A binder at this site must cover greasy leucine, valine and phenylalanine side chains while accommodating the acidic and basic residues among them. The largely helical surface belongs to a ChlI/MoxR AAA lid domain-containing protein from Verrucomicrobiales, and the binder is a nanobody. All structures and binding effects here come from computation, not measurement.

Target sequence: MKTLIKEVANIRISDELRRYIVALSNATRSIEEVQLSASPRASLSLMKLSQALSLFEGRDFVTPETIQQVAPDVIAHRLVISPEAKFNGLTGRTIVETILEETPVPV

Starting nanobody: EVQLVESGGGLVQAGGSLRLSCVASGITFNFALAAWYRQPPGNERDWVATIIRDETFYADSVKGRFTVSRDNAKNTLYLQMNSLEPEDTATYYCWDGLKGIWGQGTLVTVSS

The predicted pose of the binder on its target:
Amino acid sequence: MKTLIKEVANIRISDELRRYIVALSNATRSIEEVQLSASPRASLSLMKLSQALSLFEGRDFVTPETIQQVAPDVIAHRLVISPEAKFNGLTGRTIVETILEETPVPV
Amino acid sequence: EVQLVESGGGLVQAGGSLRLSCVASGITFNFALAAWYRQPPGNERDWVATIIRDETFYADSVKGRFTVSRDNAKNTLYLQMNSLEPEDTATYYCWDGLKGIWGQGTLVTVSS
Repeated sequence: MKTLIKEVANIRISDELRRYIVALSNATRSIEEVQLSASPRASLSLMKLSQALSLFEGRDFVTPETIQQVAPDVIAHRLVISPEAKFNGLTGRTIVETILEETPVPV
Repeated sequence: EVQLVESGGGLVQAGGSLRLSCVASGITFNFALAAWYRQPPGNERDWVATIIRDETFYADSVKGRFTVSRDNAKNTLYLQMNSLEPEDTATYYCWDGLKGIWGQGTLVTVSS
């Protein structure tokens, strides 16, 4: 793991999983309680973090489980939540958890 | 626009301890993928430790002696270095993997 930058980029991620990442990021755009959704850069960050974690766990490929594991850390704090939703107990993390439950997971 | 600034380096005797800090300036920052590297005099930059979310990973040479951590409320990444040895002498750099940026480095010298 001595040349981390290049090794992370070589971790394989399928087209299906790339589309899944985009779907997770885009799901924030359709949520009424979100005033400012995740940007397209959220998808890139999610990919990089998924690849890095896969590398350190000893895999040369990304899995759906890895993406689900890191999605809250990437997406949640990029969301701007309406004051009404915050009063009702919604957070960026609870919104991401709902998105993960409702977004079809590729096999 | 974002700068990483390391501090806490200095001269320490073998067996001693130091804590390095890396502060991200300019904006709210989340060290979701971050690492410490070091460059011994006359040598290549070597990986030391990585933090990914809540998980930490260490080079064999520092495992058990060094601890990486972060405080996102302070935009700060830390490296606690215990039981220092002369071979730990190096310039230490922090790195953010999501933005792909490096700090300027802080020199650690361990004397015998």

Numbering is sequential along each chain, with no antibody scheme. Residues belong to the binder unless labelled as the target's. The starting nanobody is the first running best, and changes carry forward only where stated.

## Mutant 1

The changes are p.Asn30Asp, p.Thr50Glu and p.Leu98Gln. Asn30 (CDR1) grazes target Asp73 and His77, and Thr50 (CDR2) meets target Phe56. Leu98 (CDR3) touches target Ser45 and Lys48, its backbone hydrogen-bonding to the latter. Mutant and running best are predicted to bind about equally: true or false?

Result: False; the mutant fares far worse, with no reliable pose. Added charge or lost hydrophobic contact could be responsible.

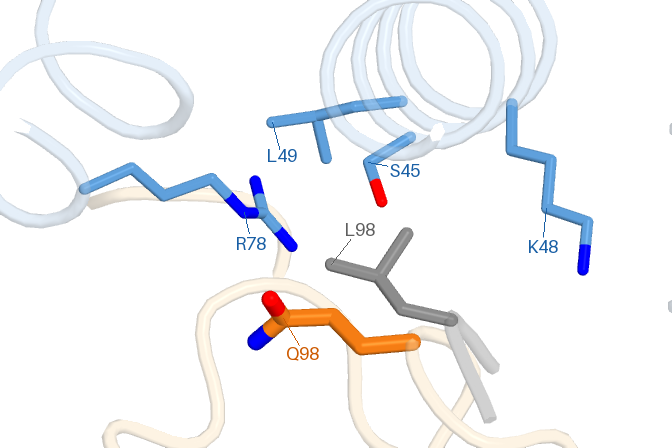
The p.Leu98Gln change, overlaid on the earlier pose, with the old side chain gray, the new orange, and target Ser45, Lys48, Leu49 and Arg78 blue. These views use one predicted model apiece and draw its polar contacts as dashes; some don't hold up in repeat predictions, and the text doesn't count them.

## Mutant 2

Phe57 in CDR2 rests against target Phe56. Would you expect p.Phe57Glu to destabilise the complex?

Result: Yes, severe destabilisation is predicted, and no clear binding mode emerges. A carboxylate is probably a poor partner for the target's aromatic ring.

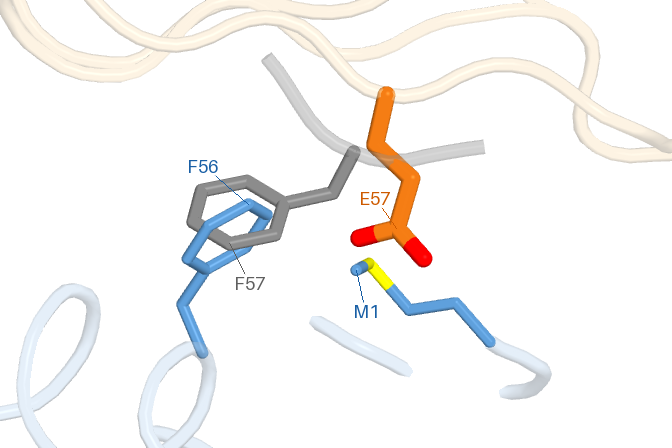
The p.Phe57Glu change with target Met1 and Phe56.

## Mutant 3

This mutant combines p.Asn30Gln, p.Ile52Tyr and p.Glu55Tyr. In CDR2, Ile52 contacts target Leu49, Ala52, Leu53 and Phe56, while Glu55 lies near the like-charged target Glu57. Should these changes help the binder engage?

Result: No, they are expected to hinder it greatly. Without a dependable pose, contacts cannot explain why.

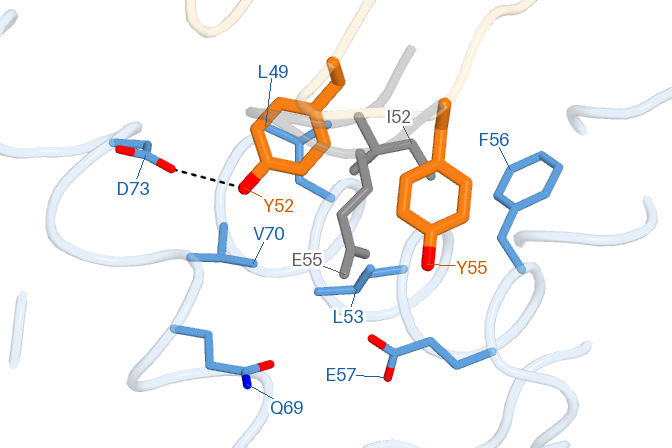
Changes p.Ile52Tyr and p.Glu55Tyr with target Leu53, Phe56 and Glu57.

## Mutant 4

Here p.Ile52Tyr enlarges the same hydrophobic contact residue, and p.Glu55Lys reverses the charge facing target Glu57. Is predicted affinity enhanced over the running best?

Result: No, it is sharply diminished, and placement is uncertain. The charge reversal looks favourable, so tyrosine may fit poorly in this background, but neither change is isolated.

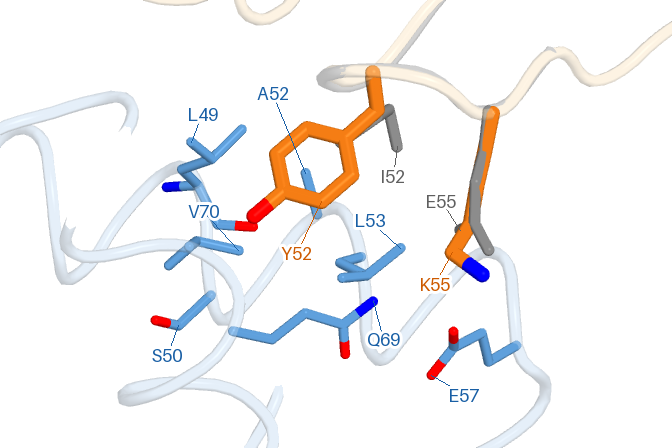
Changes p.Ile52Tyr and p.Glu55Lys, overlaid on the earlier pose, with target Leu49, Leu53 and Glu57.

## Mutant 5

With p.Leu98Phe, a ring replaces the leucine against target Ser45 and Lys48. Modelled binding stays about equal: true or false?

Result: False; it is much weaker, with no convincing pose. Both residues are hydrophobic, which suggests that size or shape matters here.

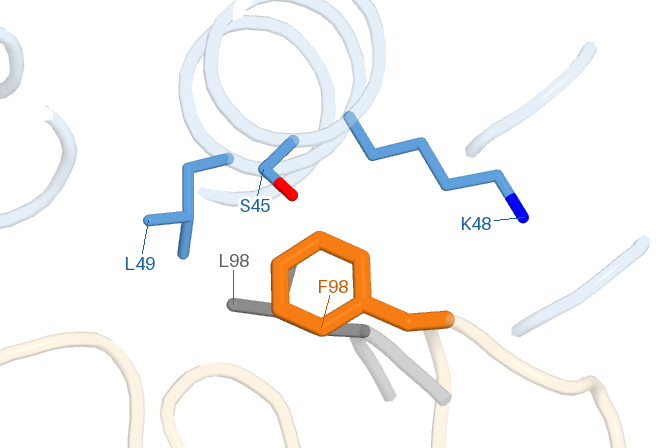
The p.Leu98Phe change with target Ser45, Lys48 and Leu49.

## Mutant 6

Both p.Ile52Lys and p.Phe57Leu replace residues touching target Phe56. Would you expect them to destabilise the complex?

Result: Yes, the prediction is far worse and the pose unresolved. Burying a charge, losing a ring, or both may be costly.

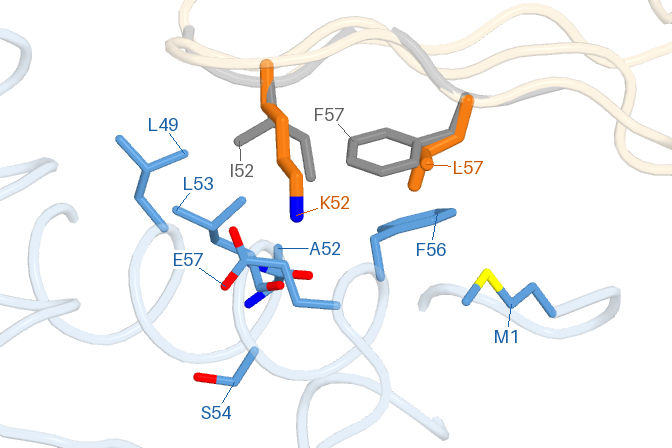
Changes p.Ile52Lys and p.Phe57Leu, overlaid on the earlier pose, with target Leu49, Leu53 and Phe56.

## Mutant 7

Ala32 in CDR1 skims target Leu49. Arg53 in CDR2 touches target Leu49 and Val70, hydrogen-bonds to the target's Gln69 backbone and forms a salt bridge with target Asp73. Should p.Ala32Ile with p.Arg53Lys help engagement?

Result: No, predicted engagement seems unaffected. Ile32 now leans on target Leu49, while Lys53 loses that contact but keeps both polar interactions, perhaps an even trade.

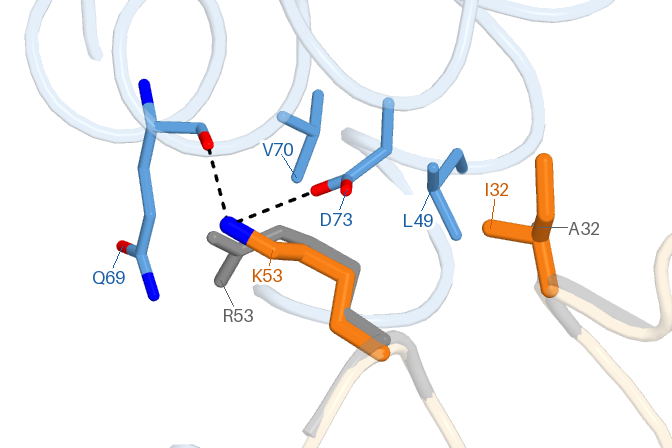
Changes p.Arg53Lys and p.Ala32Ile with target Leu49, Gln69, Val70 and Asp73.

## Mutant 8

Now p.Ala32Ile accompanies p.Ile52Asn and p.Leu98Ile, altering residues near target Leu49, Phe56 and Lys48, respectively. Is computed affinity enhanced?

Result: No, it drops steeply, leaving no trustworthy pose. Since mutant 7 tolerates Ile32, suspicion falls on polar Asn52 or the altered branching of Ile98.

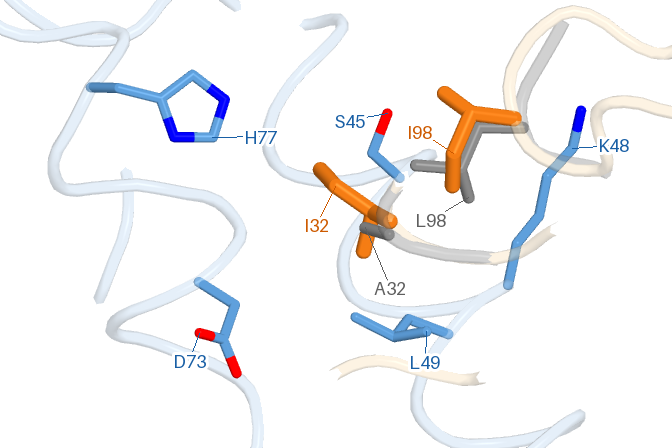
Changes p.Leu98Ile and p.Ala32Ile, overlaid on the earlier pose, with target Ser45, Lys48 and Leu49.

## Mutant 9

The change p.Thr50Gln lengthens the side chain against target Phe56. Mutant and running best should bind about equally: true or false?

Result: False; predicted binding is far worse, with no settled pose. The space beside that ring may not accept a longer polar group.

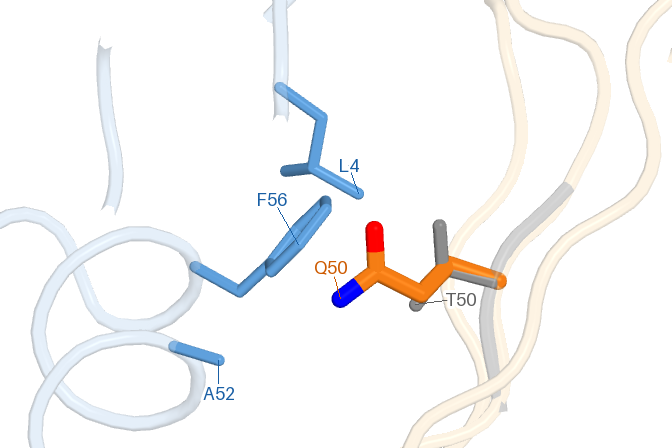
The p.Thr50Gln change, overlaid on the earlier pose, with target Leu4, Ala52 and Phe56.

## Mutant 10

Asn30 only brushes target Asp73 and His77. Would you expect p.Asn30Phe to destabilise the complex?

Result: No, modelled stability stays about the same. Phe30 lies against both residues, but this extra contact apparently adds little.

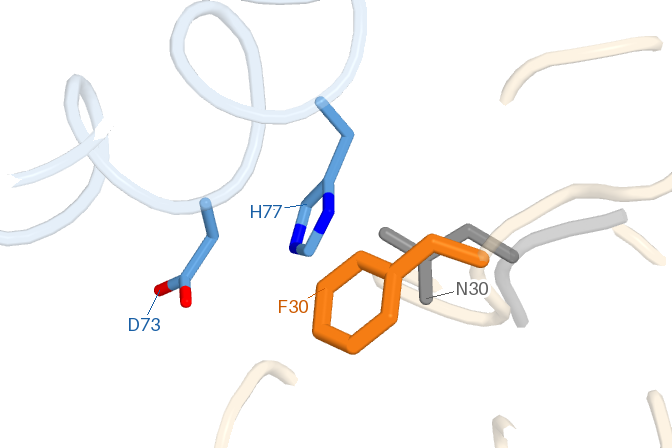
The p.Asn30Phe change with target Asp73 and His77.

## Mutant 11

Here p.Glu55Phe removes the acid near target Glu57, and p.Phe57Ile removes the ring against target Phe56. Should the pair help engagement?

Result: No, a large loss is predicted, with no reliable placement. Every replacement tried for Phe57 accompanies such a loss, hinting that its ring matters.

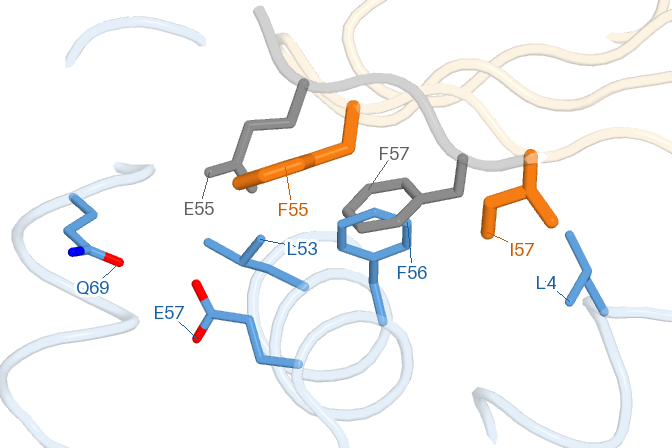
Changes p.Glu55Phe and p.Phe57Ile with target Leu53, Phe56 and Glu57.

## Mutant 12

CDR3 receives p.Trp95Phe, p.Gly97Trp and p.Lys99Glu. Trp95 contacts target Ile5, Gly97 scarcely reaches target Lys48, and Lys99 has no consistent partner. Is predicted affinity enhanced?

Result: Yes, enhanced, and all three changes enter the running best. Phe95 still touches target Ile5, Trp97 covers target Leu4, Ile5 and Val8, and Glu99 forms a salt bridge with target Arg41. Elsewhere, Leu33 reaches target Leu49, and framework Tyr37 hydrogen-bonds to the target's Thr3 backbone. Hydrophobic burial and charge pairing may both contribute.

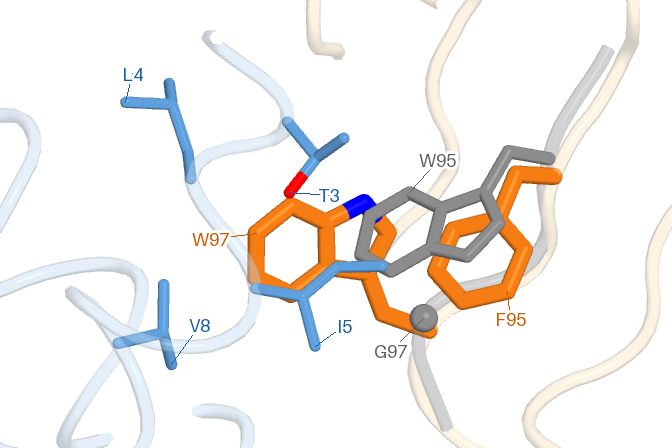
Changes p.Gly97Trp and p.Trp95Phe with target Thr3, Leu4, Ile5 and Val8.

## Mutant 13

The changes p.Glu55Lys, p.Trp97Ile and p.Glu99Arg replace the acid near target Glu57, the ring over target Val8 and the partner of target Arg41. Computed binding stays about equal: true or false?

Result: False; it is far weaker, and the pose is doubtful. Lost ring coverage or repulsion from the target's arginine could explain this.

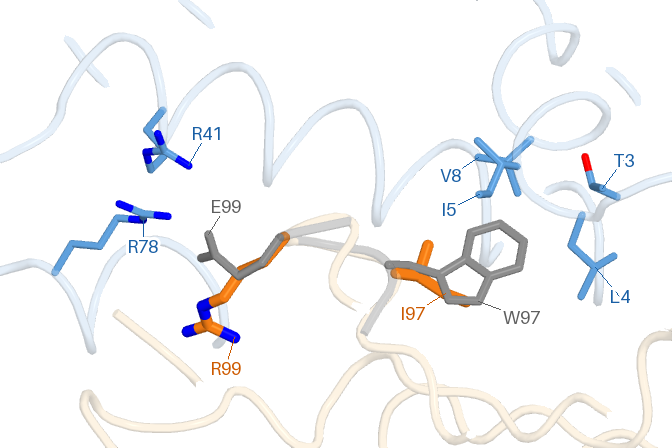
Changes p.Trp97Ile and p.Glu99Arg with target Ile5, Val8, Arg41 and Arg78.

## Mutant 14

Thr50 touches target Phe56, while Arg53 now contacts target Gln69 and Val70 and pairs with target Asp73. Would you expect p.Thr50Tyr with p.Arg53Phe to destabilise the complex?

Result: Yes, strong destabilisation is predicted, without a clear pose. Crowding at position 50 would fit the glutamate and glutamine results, though Phe53 may also hurt.

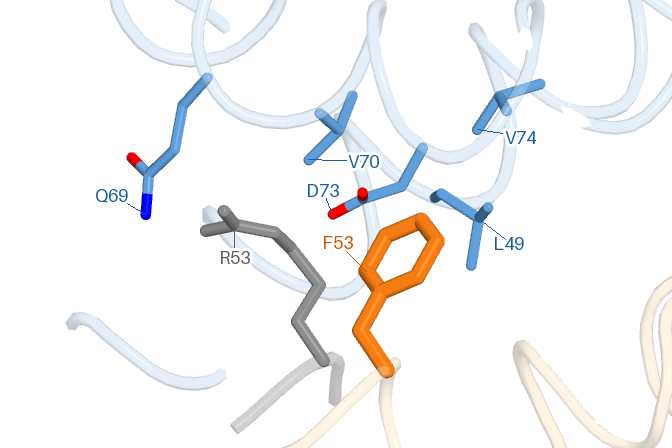
The p.Arg53Phe change with target Gln69, Val70 and Asp73.

## Mutant 15

Alone, p.Arg53Met keeps a long side chain but removes the charge paired with target Asp73. Should it help engagement?

Result: No, it is expected to hinder it. Met53 touches target Leu49, Gln69, Val70 and Asp73, possibly shielding the acid without compensating its charge. Framework Tyr37 and Trp47 also lose hydrogen bonds to the backbone of target Thr3 and Lys2.

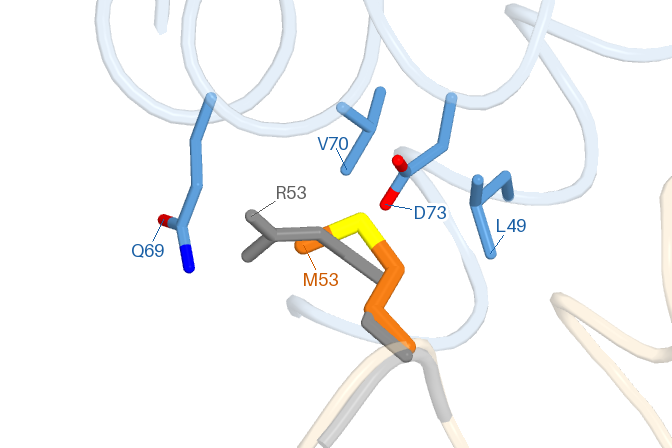
The p.Arg53Met change with target Leu49, Gln69, Val70 and Asp73.

## Mutant 16

With p.Arg53Tyr, a phenol replaces the same salt-bridging arginine. Is modelled affinity enhanced?

Result: No, diminished. Tyr53 contacts only target Asp73, where neutral bulk again seems a poor substitute for positive charge.

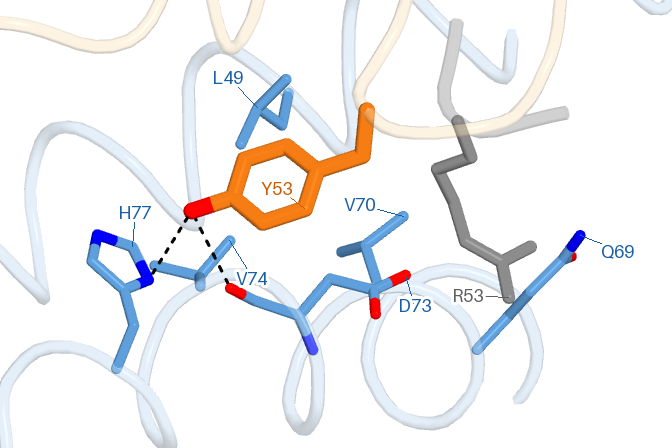
The p.Arg53Tyr change with target Gln69, Val70, Asp73 and His77.

## Mutant 17

The change p.Arg53Gly removes the side chain paired with target Asp73 altogether. Mutant and running best should bind about equally: true or false?

Result: True, predicted binding is comparable, and the running best keeps Arg53. Gly53 hardly reaches target Asp73, which the like-charged Asp54 now approaches. Asn30 gains contact with target His77, and Phe57 with target Leu53. The salt bridge thus appears dispensable, and methionine and tyrosine may suffer from their uncharged bulk.

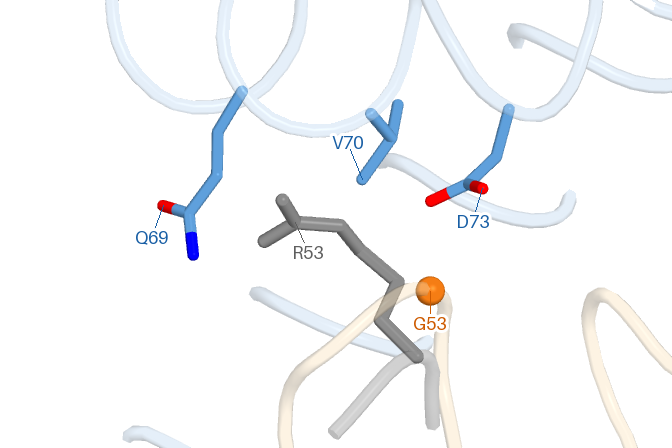
The p.Arg53Gly change with target Gln69, Val70 and Asp73.

## Mutant 18

Ile52 now sits against target Ala52, Leu53 and Phe56. Would you expect p.Ile52Tyr to destabilise the complex?

Result: No, stabilisation is predicted, and this becomes the running best. Tyr52 touches target Leu53 and Val70 and hydrogen-bonds to target Asp73 and the target's Gln69 backbone. These gains probably outweigh lost packing by Arg53 and Phe95, and Arg53's approach to the like-charged target Arg93. Mutants 3 and 4 carry Tyr52 with other changes and the original CDR3, so context seems to matter.

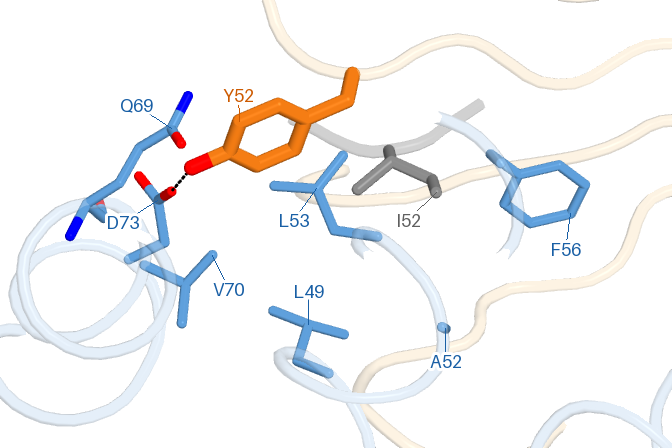
The p.Ile52Tyr change with target Leu53, Gln69, Val70 and Asp73.

## Mutant 19

Asn30 now lacks a consistent partner, and Glu55 still faces target Glu57. Should p.Asn30Arg with p.Glu55Lys help engagement?

Result: Yes, they are predicted to help, and both are kept. Lys55 forms a salt bridge with target Glu57, and Leu33 gains contact with target Leu53 and Phe56. Arg30 finds no lasting contact, so turning repulsion into attraction is the likelier cause, although neither change is tested alone.

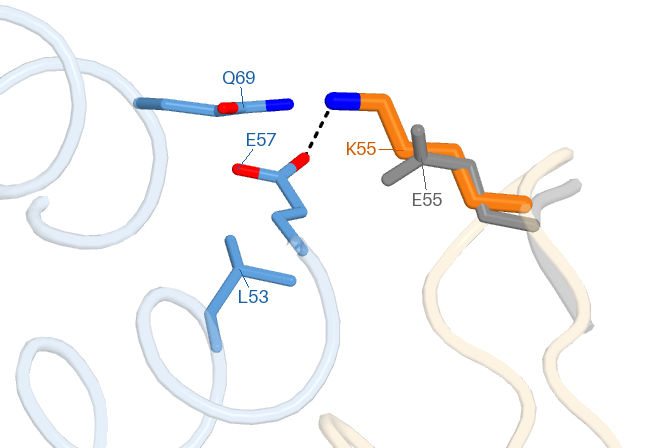
The p.Glu55Lys change with target Leu53, Glu57 and Gln69.

## What the predictions favour

The overall best is mutant 19, which also inherits the changes of mutants 12 and 18 and is predicted to bind far better than the starting nanobody.

Final sequence: EVQLVESGGGLVQAGGSLRLSCVASGITFRFALAAWYRQPPGNERDWVATIYRDKTFYADSVKGRFTVSRDNAKNTLYLQMNSLEPEDTATYYCFDWLEGIWGQGTLVTVSS

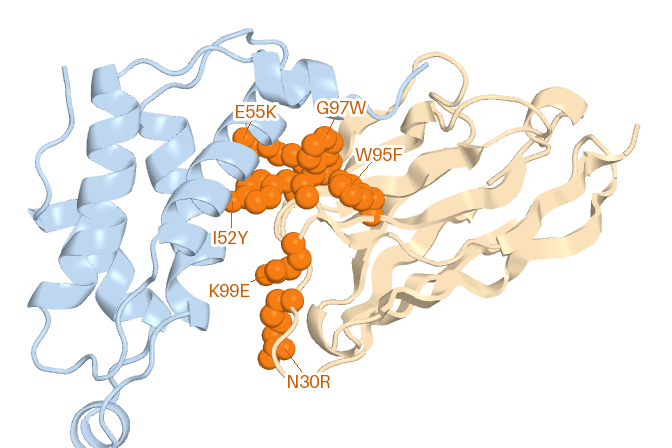
The final complex, with the target pale blue, the binder pale orange and side chains that differ from the start as orange spheres.

The predictions favour surrounding target Phe56 with Leu33, Trp47, a compact Thr50 and aromatic Phe57 and Trp97. Trp97 also covers target Ile5 and Val8, while Leu98 finishes against target Leu49 and Val74. Framework Tyr37 and Trp47 hydrogen-bond to the target's N-terminal backbone.

With the revised CDR3, position 52 favours tyrosine, which combines packing with hydrogen bonding. Complementary charges complete the modelled interface: Arg53 with target Asp73, Lys55 with target Glu57, and Glu99 with a target arginine, finally Arg78. Position 30 appears to contribute little directly.

The predictions argue against larger residues at binder position 50, neutral bulk at 53, and replacing Phe57 or Leu98. Less certainly, because the changes come in groups, they also disfavour lysine or asparagine at 52, a smaller residue at 97 and positive charge at 99.